A binder at this site on alanine–tRNA ligase, from unclassified Pelagibacteraceae, faces a mixed surface. Greasy side chains lie among acidic and basic ones, so covering the former risks cutting the latter off from water. The binder here is a nanobody. Every structure and verdict below comes from prediction, with no affinity measured.

Target sequence: MLYLEDNYKKEFQTSIIKTIENKIFLKETFFYARSGGQPGDQGTITIENKKLNVIDTVKEEGLFAHIVDQEVNISEGTLISAKILWEKRHRHMRMHTTMHLLCSVLPFYVTGGQIGYEKSRIDFDLGENKYDVQILESQINKLIEEDHMVSYQWITKQELDANPSLVRTLSVQPPNVSGKIRLVKIGEIDLQPCGGTHVKTTKEIKKFKFIKFESKGKQNKRIHFKVED

Starting nanobody: QVQLVETGGGLVQPGGSLKLSCAASGSTIILYEMGWYRQAPGKQRELVATMNTLGNTNSEDSVKGRFTISRDNAKNTVYLQMNSLKPEDTAVYYCNAERLFGFASDYWGQGTQVTVSS

This is the structural model for those sequences.
């Protein structure tokens, strides 16, 4: 998972492991594979000036399948250049970090989430608590303007179990990568497990906009939001 | 590291009013459940009022209707308006900032003395 080492690697060179139908498997990849409510990356793979469109990236049996819009048969070891569709990836990163800011001001369990390009949603178990949309919007934008650093650390499952305050979900286990769980730290604002991609500082989100509130059940409240330039 | 400084305590006659302030530094109060507690001599510290991050408040029955918790996010300050004070309200009043997730924490101020006597 090379994107965990560098969220900002937009272009890279590697070689093909294999192809199966419309799937390309690479020796190394910075493409994000669909997980945790964050979409898989799109982009291009170029072979001797021929471009192939990557329309999605998914995990299959411990490898990353780069799904293209046509069937392919390309030899193992073929050198390729890859380019991530950065406009979508960066928008997803802005959305994902915004979800962590929402967690910081809404001290409740997360019950769902989905990142989109135009809008995203996050679901909380708010119980009987009420909130003011304008106050929430102001609070998140204040945290954005304060420009907090985003950083990462790794802990064991045992360390996570000793610190239950880190867990924000009731029904979804944190991603486990080779016996370790990655925490995403946003200044002194938020600390939680997450395997997704994030911006470097909160100011990079630019602007949070509330879209609507939706009740999906007695204890499942959905917040729809977007980020603006 | 959050630092909390209470002010506004003092001596007041029964039936009088005081407004306590809790100025916070080191972090923004919007991340915390803020609370006021009090401790009378020889007794355990007891909850008086809380305000969660959403602005929802809760007060103990003994002070309900008399004490009001509020905040000013721009000043990073939480208040306790105390009206209709009684001698049994005499105590040291403490500000608390609590966080349940992530950087779970529990910060306390040094306290301010409130004395209600005739």
């Amino acid at each position: 998972m090379l994107y965990l080492e560098d969220n900002y690697k937009k272009e890279f060179q590697t070689s093909i492991i294999k192809t199966i139908e419309n799937k390309i498997f690479l020796k190394e990849t910075f493409f994000y594979a669909r997980s945790g409510g964050q979409p898989g990356d799109q982009g291009t793979i170029t072979i001797e000036n021929k471009k192939l469109n990557v329309i999605d990236t998914v995990k299959e049996e411990g490898l990353f399948a780069h799904i293209v819009d046509q069937e392919v048969n390309i030899s193992e070891g073929t050198l390729i250049s890859a380019k991530i569709l950065w406009e979508k990836r960066h928008r997803h990163m802005r959305m994902h970090t915004t979800m962590h800011l929402l967690c910081s001001v809404l001290p409740f369990y997360v019950t769902g989430g989905q990142i989109g390009y135009e809008k995203s949603r996050i679901d909380f178990d708010l119980g009987e608590n009420k909130y003011d949309v304008q106050i929430l919007e102001s609070q998140i934008n204040k945290l954005i303007e304060e420009d907090h650093m985003v950083s990462y650390q790794w802990i064991t499952k045992q360390e996570l179990d000793a610190n239950p305050s880190l867990v924000r979900t009731l029904s979804v286990q944190p991603p486990n990568v080779s016996g370790k769980i990655r925490l995403v730290k946003i200044g002194e604002i938020d600390l939680q497990p997450c395997g997704g991609t994030h911006v470097k500082t909160t100011k990079e989100i630019k602007k949070f906009k509330f879209i609507k509130f939706e009740s999906k059940g007695k204890q499942n409240k959905r917040i729809h939001f977007k980020v603006e330039d | 590291q959050v630092q909390l400084v209470e002010t506004g305590g003092g001596l007041v006659q029964p039936g009088g009013s005081l407004k306590l302030s809790c100025a916070a530094s080191g972090s923004t109060i919007i991340l915390y459940e803020m609370g006021w507690y009090r401790q009378a001599p020889g007794k355990q510290r007891e909850l008086v009022a809380t305000m969660n991050t959403l602005g929802n408040t809760n007060s103990e029955d003994s002070v309900k209707g008399r004490f009001t918790i509020s905040r000013d996010n721009a000043k990073n300050t939480v208040y306790l308006q105390m009206n209709s004070l009684k001698p049994e309200d005499t105590a040291v009043y403490y500000c608390n900032a609590e966080r349940l997730f992530g950087f779970a924490s529990d910060y306390w101020g040094q306290g301010t003395q409130v004395t209600v006597s005739s």

Residues are numbered sequentially along each chain, without an antibody numbering scheme. Each round mutates the best design so far, called the parent, and is compared with it.

## Round 1: positions 30 and 101

Mutating Ile30 to Arg and Phe101 to Arg makes the nanobody less likely to bind, by the model. In the parent, Ile30 in CDR1 rests on target Val105, Gln139 and Leu143, and Phe101 in CDR3 lies against target Pro107, Phe108, Tyr109 and Arg168. The variant has no reliable pose. Putting charges on these largely nonpolar patches is plausibly costly, and both mutations are dropped.

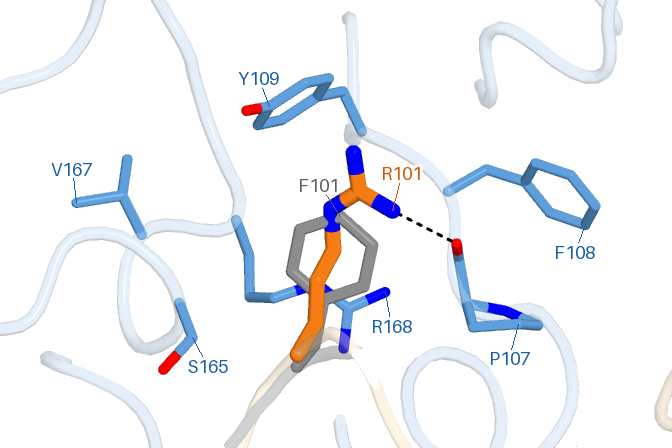
Phe101 to Arg near target Pro107, Tyr109 and Arg168, with the old side chain gray, the new one orange and the target blue. Here and below, any dashes link polar atoms that lie close in one sampled model; the description keeps to bonds found in a majority of the models.

## Round 2: positions 52 and 54

With Asn52 to Ser and Leu54 to Gly, the model finds binding far less likely. In the parent's CDR2, Asn52 hydrogen-bonds to target Asn129, while Leu54 covers target Leu106, Phe108, Asn129 and Tyr131. The variant cannot be placed with confidence. Shortening the polar side chain and removing the greasy one may leave too little to hold this loop, so the parent stays.

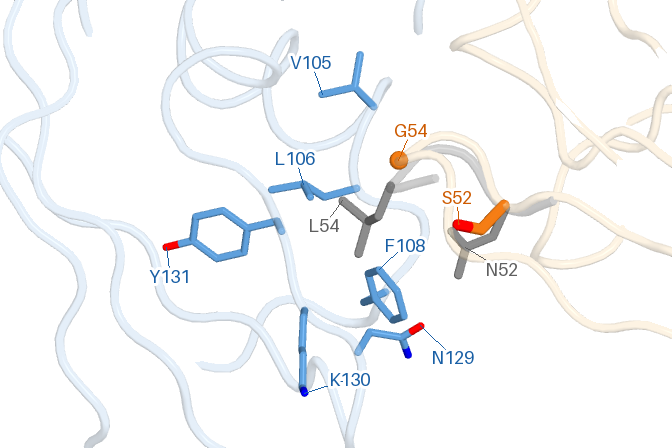
Asn52 to Ser and Leu54 to Gly, laid onto the parent's pose near target Phe108, Asn129 and Tyr131.

## Round 3: position 100

Leu100 to Lys yields a design far more likely to bind, by the model, and it becomes the parent. This CDR3 leucine only grazes target Ser165, and lysine grazes Ser165 and Pro107. Binder Asn56 even loses its hydrogen bond to target Asn129, so the contacts do not explain the gain. Lysine may simply suit a position that is probably exposed to water.

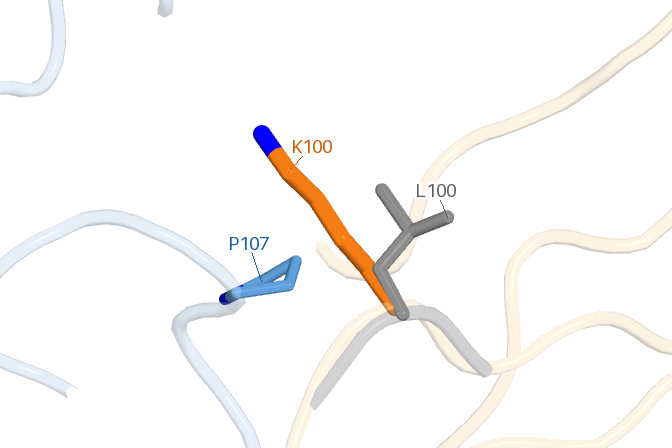
Leu100 to Lys beside target Pro107.

## Round 4: positions 30 and 101

Ile30 to Leu with Phe101 to Val is less likely to bind in the model, and is discarded. Leu30 keeps target Gln139 but loses Val105 and Leu143. Val101 keeps target Pro107 and Arg168 but loses Phe108 and Tyr109. Both positions remain hydrophobic, which suggests that shape and reach matter at one or both.

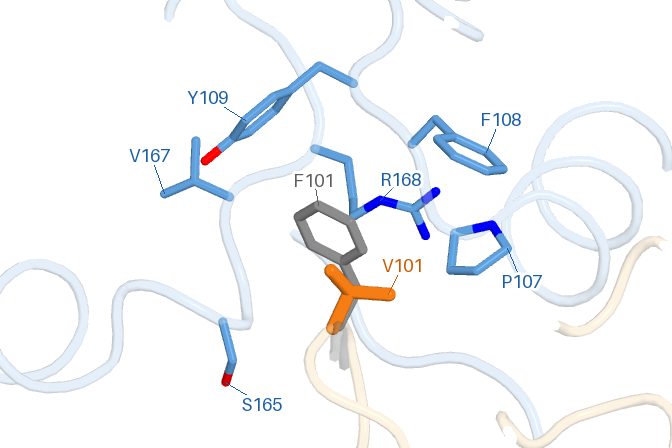
Phe101 to Val near target Pro107, Phe108, Tyr109 and Arg168.

## Round 5: positions 28 and 102

Thr28 to Asp and Gly102 to Lys leave binding far less likely, by the model. Asp28 turns a glancing CDR1 contact into a salt bridge with target Lys142. Lys102 hydrogen-bonds to target Asn163, replacing glycine's backbone bond to target Ser165. The pose shifts, and binder Leu31 leaves target Ser104 and Ile189 for Gln139. The new polar contacts apparently cannot repay the disturbed fit, and neither mutation is kept.

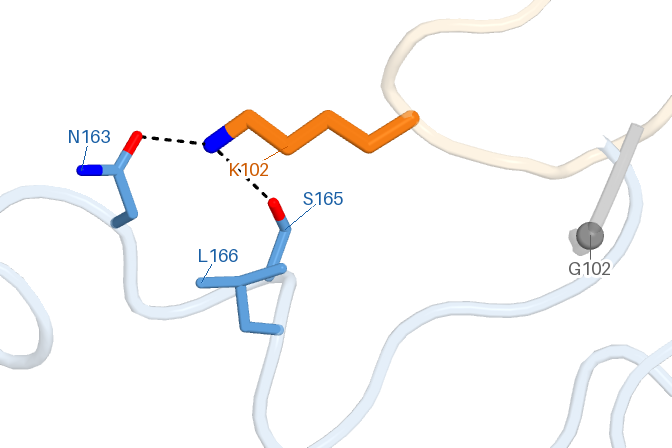
Gly102 to Lys near target Asn163 and Ser165, with the old binder laid onto the new pose.

## Round 6: positions 105 and 106

Binder Ser105 to Gly and Asp106 to Asn make binding more likely in the model, and both are carried forward. Neither CDR3 position has a lasting contact with the target before or after. Any benefit is presumably indirect, perhaps through loop flexibility or the removal of a negative charge.

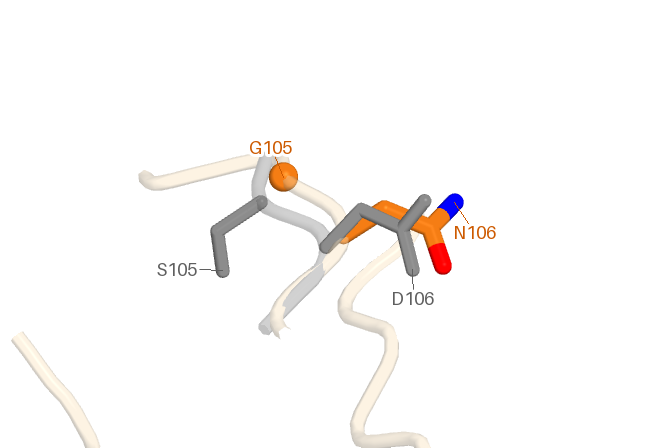
Binder Ser105 to Gly and Asp106 to Asn, with no target residue near enough to draw.

## Round 7: position 54

After Leu54 to Val, the design is about as likely to bind, by the model. Leucine now touches target Leu106, Phe108, Asn129, Lys130 and Tyr131, whereas valine retains only Tyr131. The full spread of contacts therefore seems dispensable. With no gain, the parent keeps leucine.

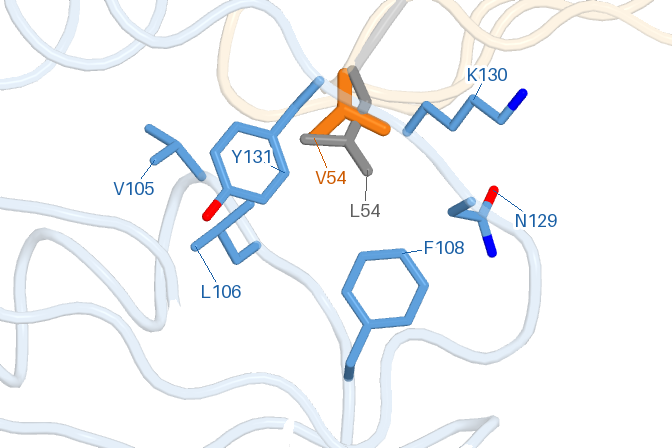
Leu54 to Val near target Leu106, Phe108 and Tyr131.

## Round 8: positions 100 and 101

The model rates Lys100 to Tyr with Phe101 to Trp far less likely to bind, and the pair is dropped. No dependable pose emerges. The variant gives up the helpful lysine and enlarges the ring that lay on target Pro107, Phe108, Tyr109 and Arg168. Crowding is possible, but either mutation could be responsible.

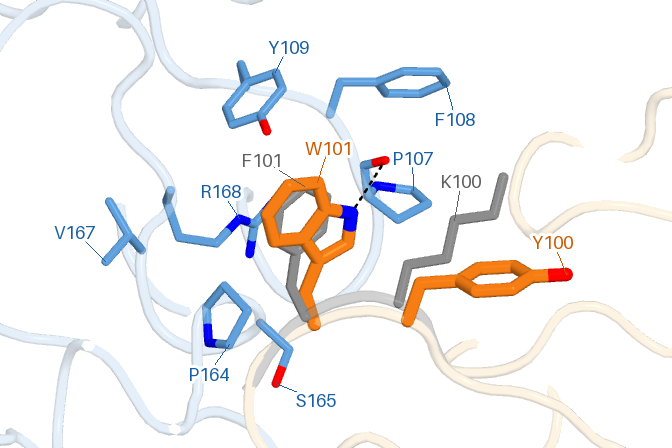
Lys100 to Tyr and Phe101 to Trp near target Pro107, Tyr109 and Arg168.

## Round 9: positions 54 and 101

Leu54 to Ile and Phe101 to Leu leave the modelled likelihood of binding about level, so the parent stands. Ile54 holds all of leucine's partners except target Asn129. Leu101 reaches everything phenylalanine did, including the target Phe108 and Tyr109 that valine missed, and adds Ser165. This patch seems to need nonpolar reach more than an aromatic ring.

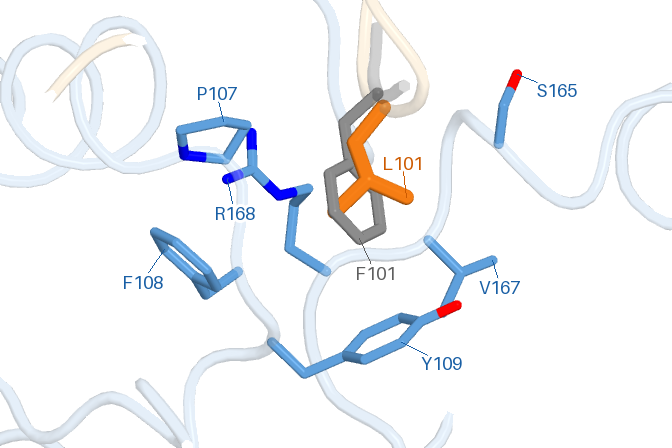
Phe101 to Leu near target Phe108, Tyr109 and Ser165.

## Round 10: positions 54 and 103

Pairing Leu54 to Ile with Phe103 to Tyr makes binding neither more nor less likely, by the model. Ile54 touches target Leu106, Phe108 and Tyr131. In CDR3, Phe103 lies across target Lys185, Glu188, Ile189, Asp190 and Leu191. Tyrosine loses Lys185 but hydrogen-bonds to the backbone of target Gly187, apparently an even trade. Neither mutation is adopted.

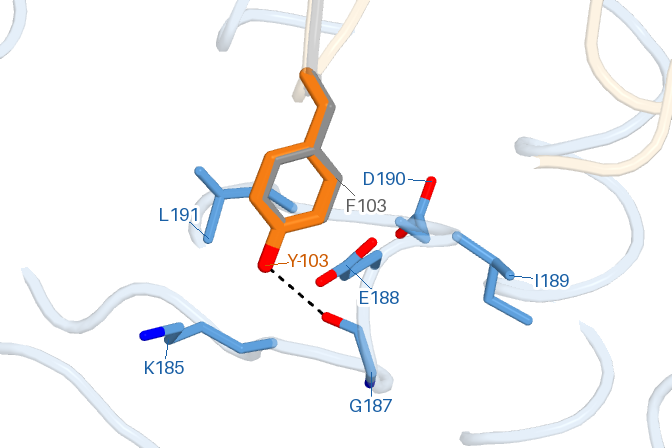
Phe103 to Tyr near target Gly187, Ile189 and Leu191.

## Round 11: positions 100 and 103

Lys100 to Thr with Phe103 to Trp is less likely to bind, the model indicates, and is set aside. Thr100 barely meets the target, like lysine, while Trp103 loses target Ile189. Binder Arg71 and Gly102 gain hydrogen bonds, but Asn52 loses its bond to target Asn129 and Leu54 leaves target Phe108. The cost could come from the missing lysine or the bulkier ring.

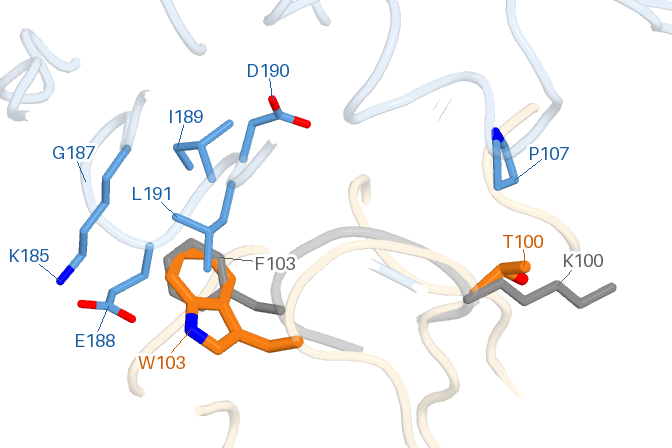
Lys100 to Thr and Phe103 to Trp near target Pro107, Ile189 and Leu191.

## Round 12: position 28

Thr28 to Ile leaves the design about as likely to bind in the model, and is not retained. Threonine brushes target Lys142, and isoleucine brushes target Leu143, Glu146 and Ile189. This position probably lies too far out for the added greasy surface to count.

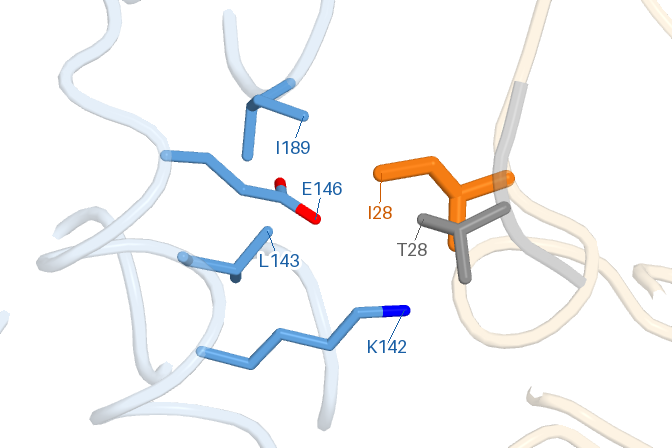
Thr28 to Ile near target Lys142, Leu143 and Ile189.

## Round 13: positions 31 and 104

Leu31 to Phe and Ala104 to Pro give a design more likely to bind, by the model, which becomes the parent. In CDR1, Phe31 keeps target Ser104 and Ile189 and extends to Val105 and Leu143, while binder Ile30 loses target Gln139 and Leu143. Pro104 settles against target Ser165, which alanine only skimmed. Fuller hydrophobic packing and a stiffer CDR3 are both plausible contributors.

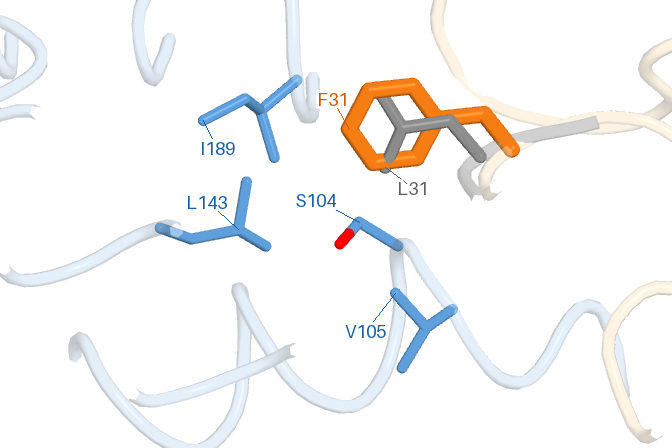
Leu31 to Phe among target Ser104, Val105, Leu143 and Ile189.

## Round 14: position 103

Phe103 to Leu alone makes binding less likely in the model, so phenylalanine stays. Leucine still meets target Glu188 through Leu191 but loses Lys185, and binder Asn56 stops resting on target Lys130. Tyrosine also lost Lys185 without an evident penalty, so the missing flat ring is the likelier cause.

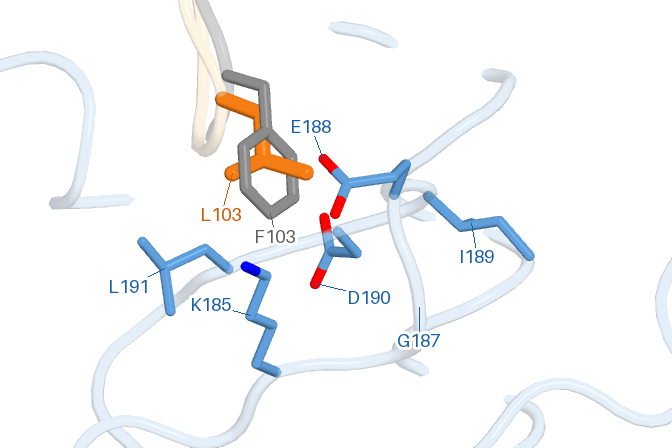
Phe103 to Leu near target Lys185, Ile189 and Leu191.

## Round 15: positions 31 and 54

With Phe31 to Pro and Leu54 to Ala, the nanobody is less likely to bind, by the model. Pro31 retains only target Ser104, and Ala54 only target Tyr131. Binder Ile30 gains some packing, but Asn52 loses its bond to target Asn129. Since valine at 54 tolerated similarly sparse contact, suspicion leans toward Pro31, without proof. The parent is unchanged.

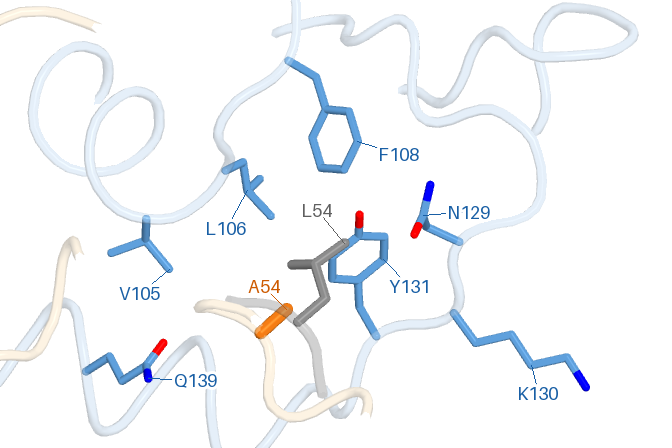
Leu54 to Ala near target Leu106, Phe108 and Tyr131.

## Round 16: positions 101 and 103

Phe101 to Tyr together with Phe103 to Leu makes binding far less likely in the model, and both are dropped. Tyr101 loses target Phe108, Leu103 again loses target Lys185, and binder Arg99 gives up its hydrogen bond to the backbone of target Glu188. The fall exceeds that for Leu103 alone, suggesting that a hydroxyl at 101 fits poorly, at least in this combination.

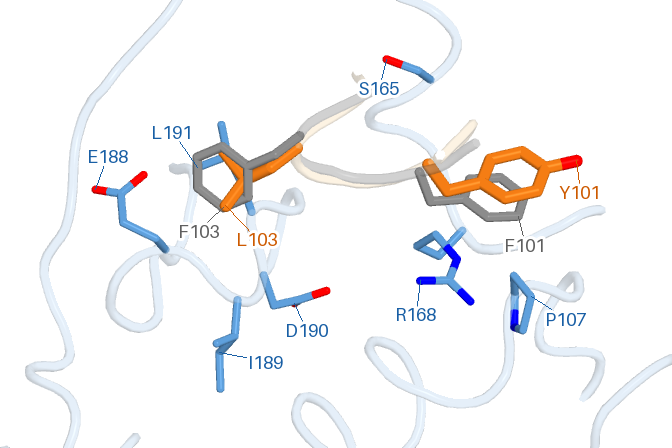
Phe101 to Tyr and Phe103 to Leu near target Pro107, Arg168 and Ile189.

## Round 17: positions 31 and 99

Phe31 to Leu with Arg99 to Asn is far less likely to bind, by the model, and is not kept. The pose becomes uncertain. In the parent, Phe31 covers its hydrophobic patch and Arg99 in CDR3 hydrogen-bonds to the backbone of target Glu188 and Ile189. Earlier parents held a pose with Leu31, so the likelier problem is that asparagine lacks arginine's reach.

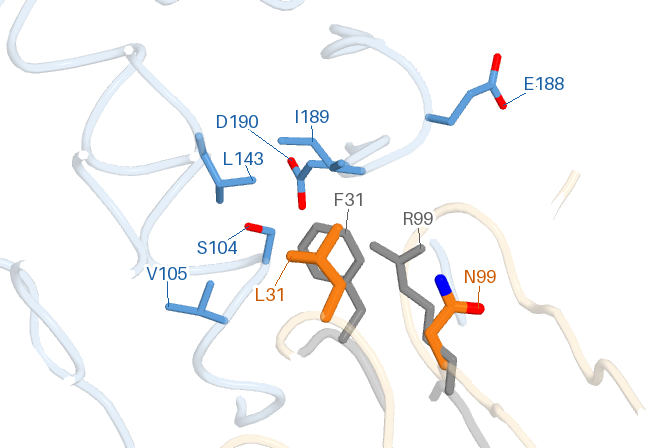
Phe31 to Leu and Arg99 to Asn near target Val105, Glu188 and Ile189.

## What this target wants

The best design is the parent from round 13, which adds Phe31, Lys100, Pro104, Gly105 and Asn106 to the starting nanobody. It has a confidently predicted interface and is far more likely to bind than the start, by the model.

Final nanobody: QVQLVETGGGLVQPGGSLKLSCAASGSTIIFYEMGWYRQAPGKQRELVATMNTLGNTNSEDSVKGRFTISRDNAKNTVYLQMNSLKPEDTAVYYCNAERKFGFPGNYWGQGTQVTVSS

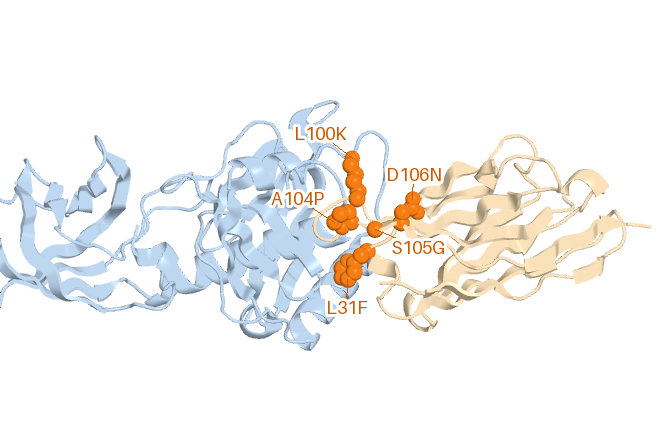
The final complex, with the target pale blue, the binder pale orange and the side chains that differ from the start as orange spheres.

The predictions favor hydrophobic side chains fitted to each patch: Phe31 against target Val105, Leu143 and Ile189; Phe or Leu at 101 against target Pro107 through Tyr109; and Phe or Tyr at 103 across target Glu188 through Leu191. Position 54, beside target Tyr131, accepts Leu, Ile or Val.

The favored design also keeps its hydrogen bonds, from Asn52 to target Asn129 and from Thr53, Asn56, Arg99 and Gly102 to the target's backbone. At the margin, lysine is preferred to leucine at 100, and the pair Gly105 and Asn106 helps without steady contact.

The predictions argue against Leu at 103. On the weaker evidence of paired mutations, they also discourage Arg, Val, Trp or Tyr at 101, Trp at 103, shortening Arg99, stripping down positions 31 and 54, and adding charges that displace the pose.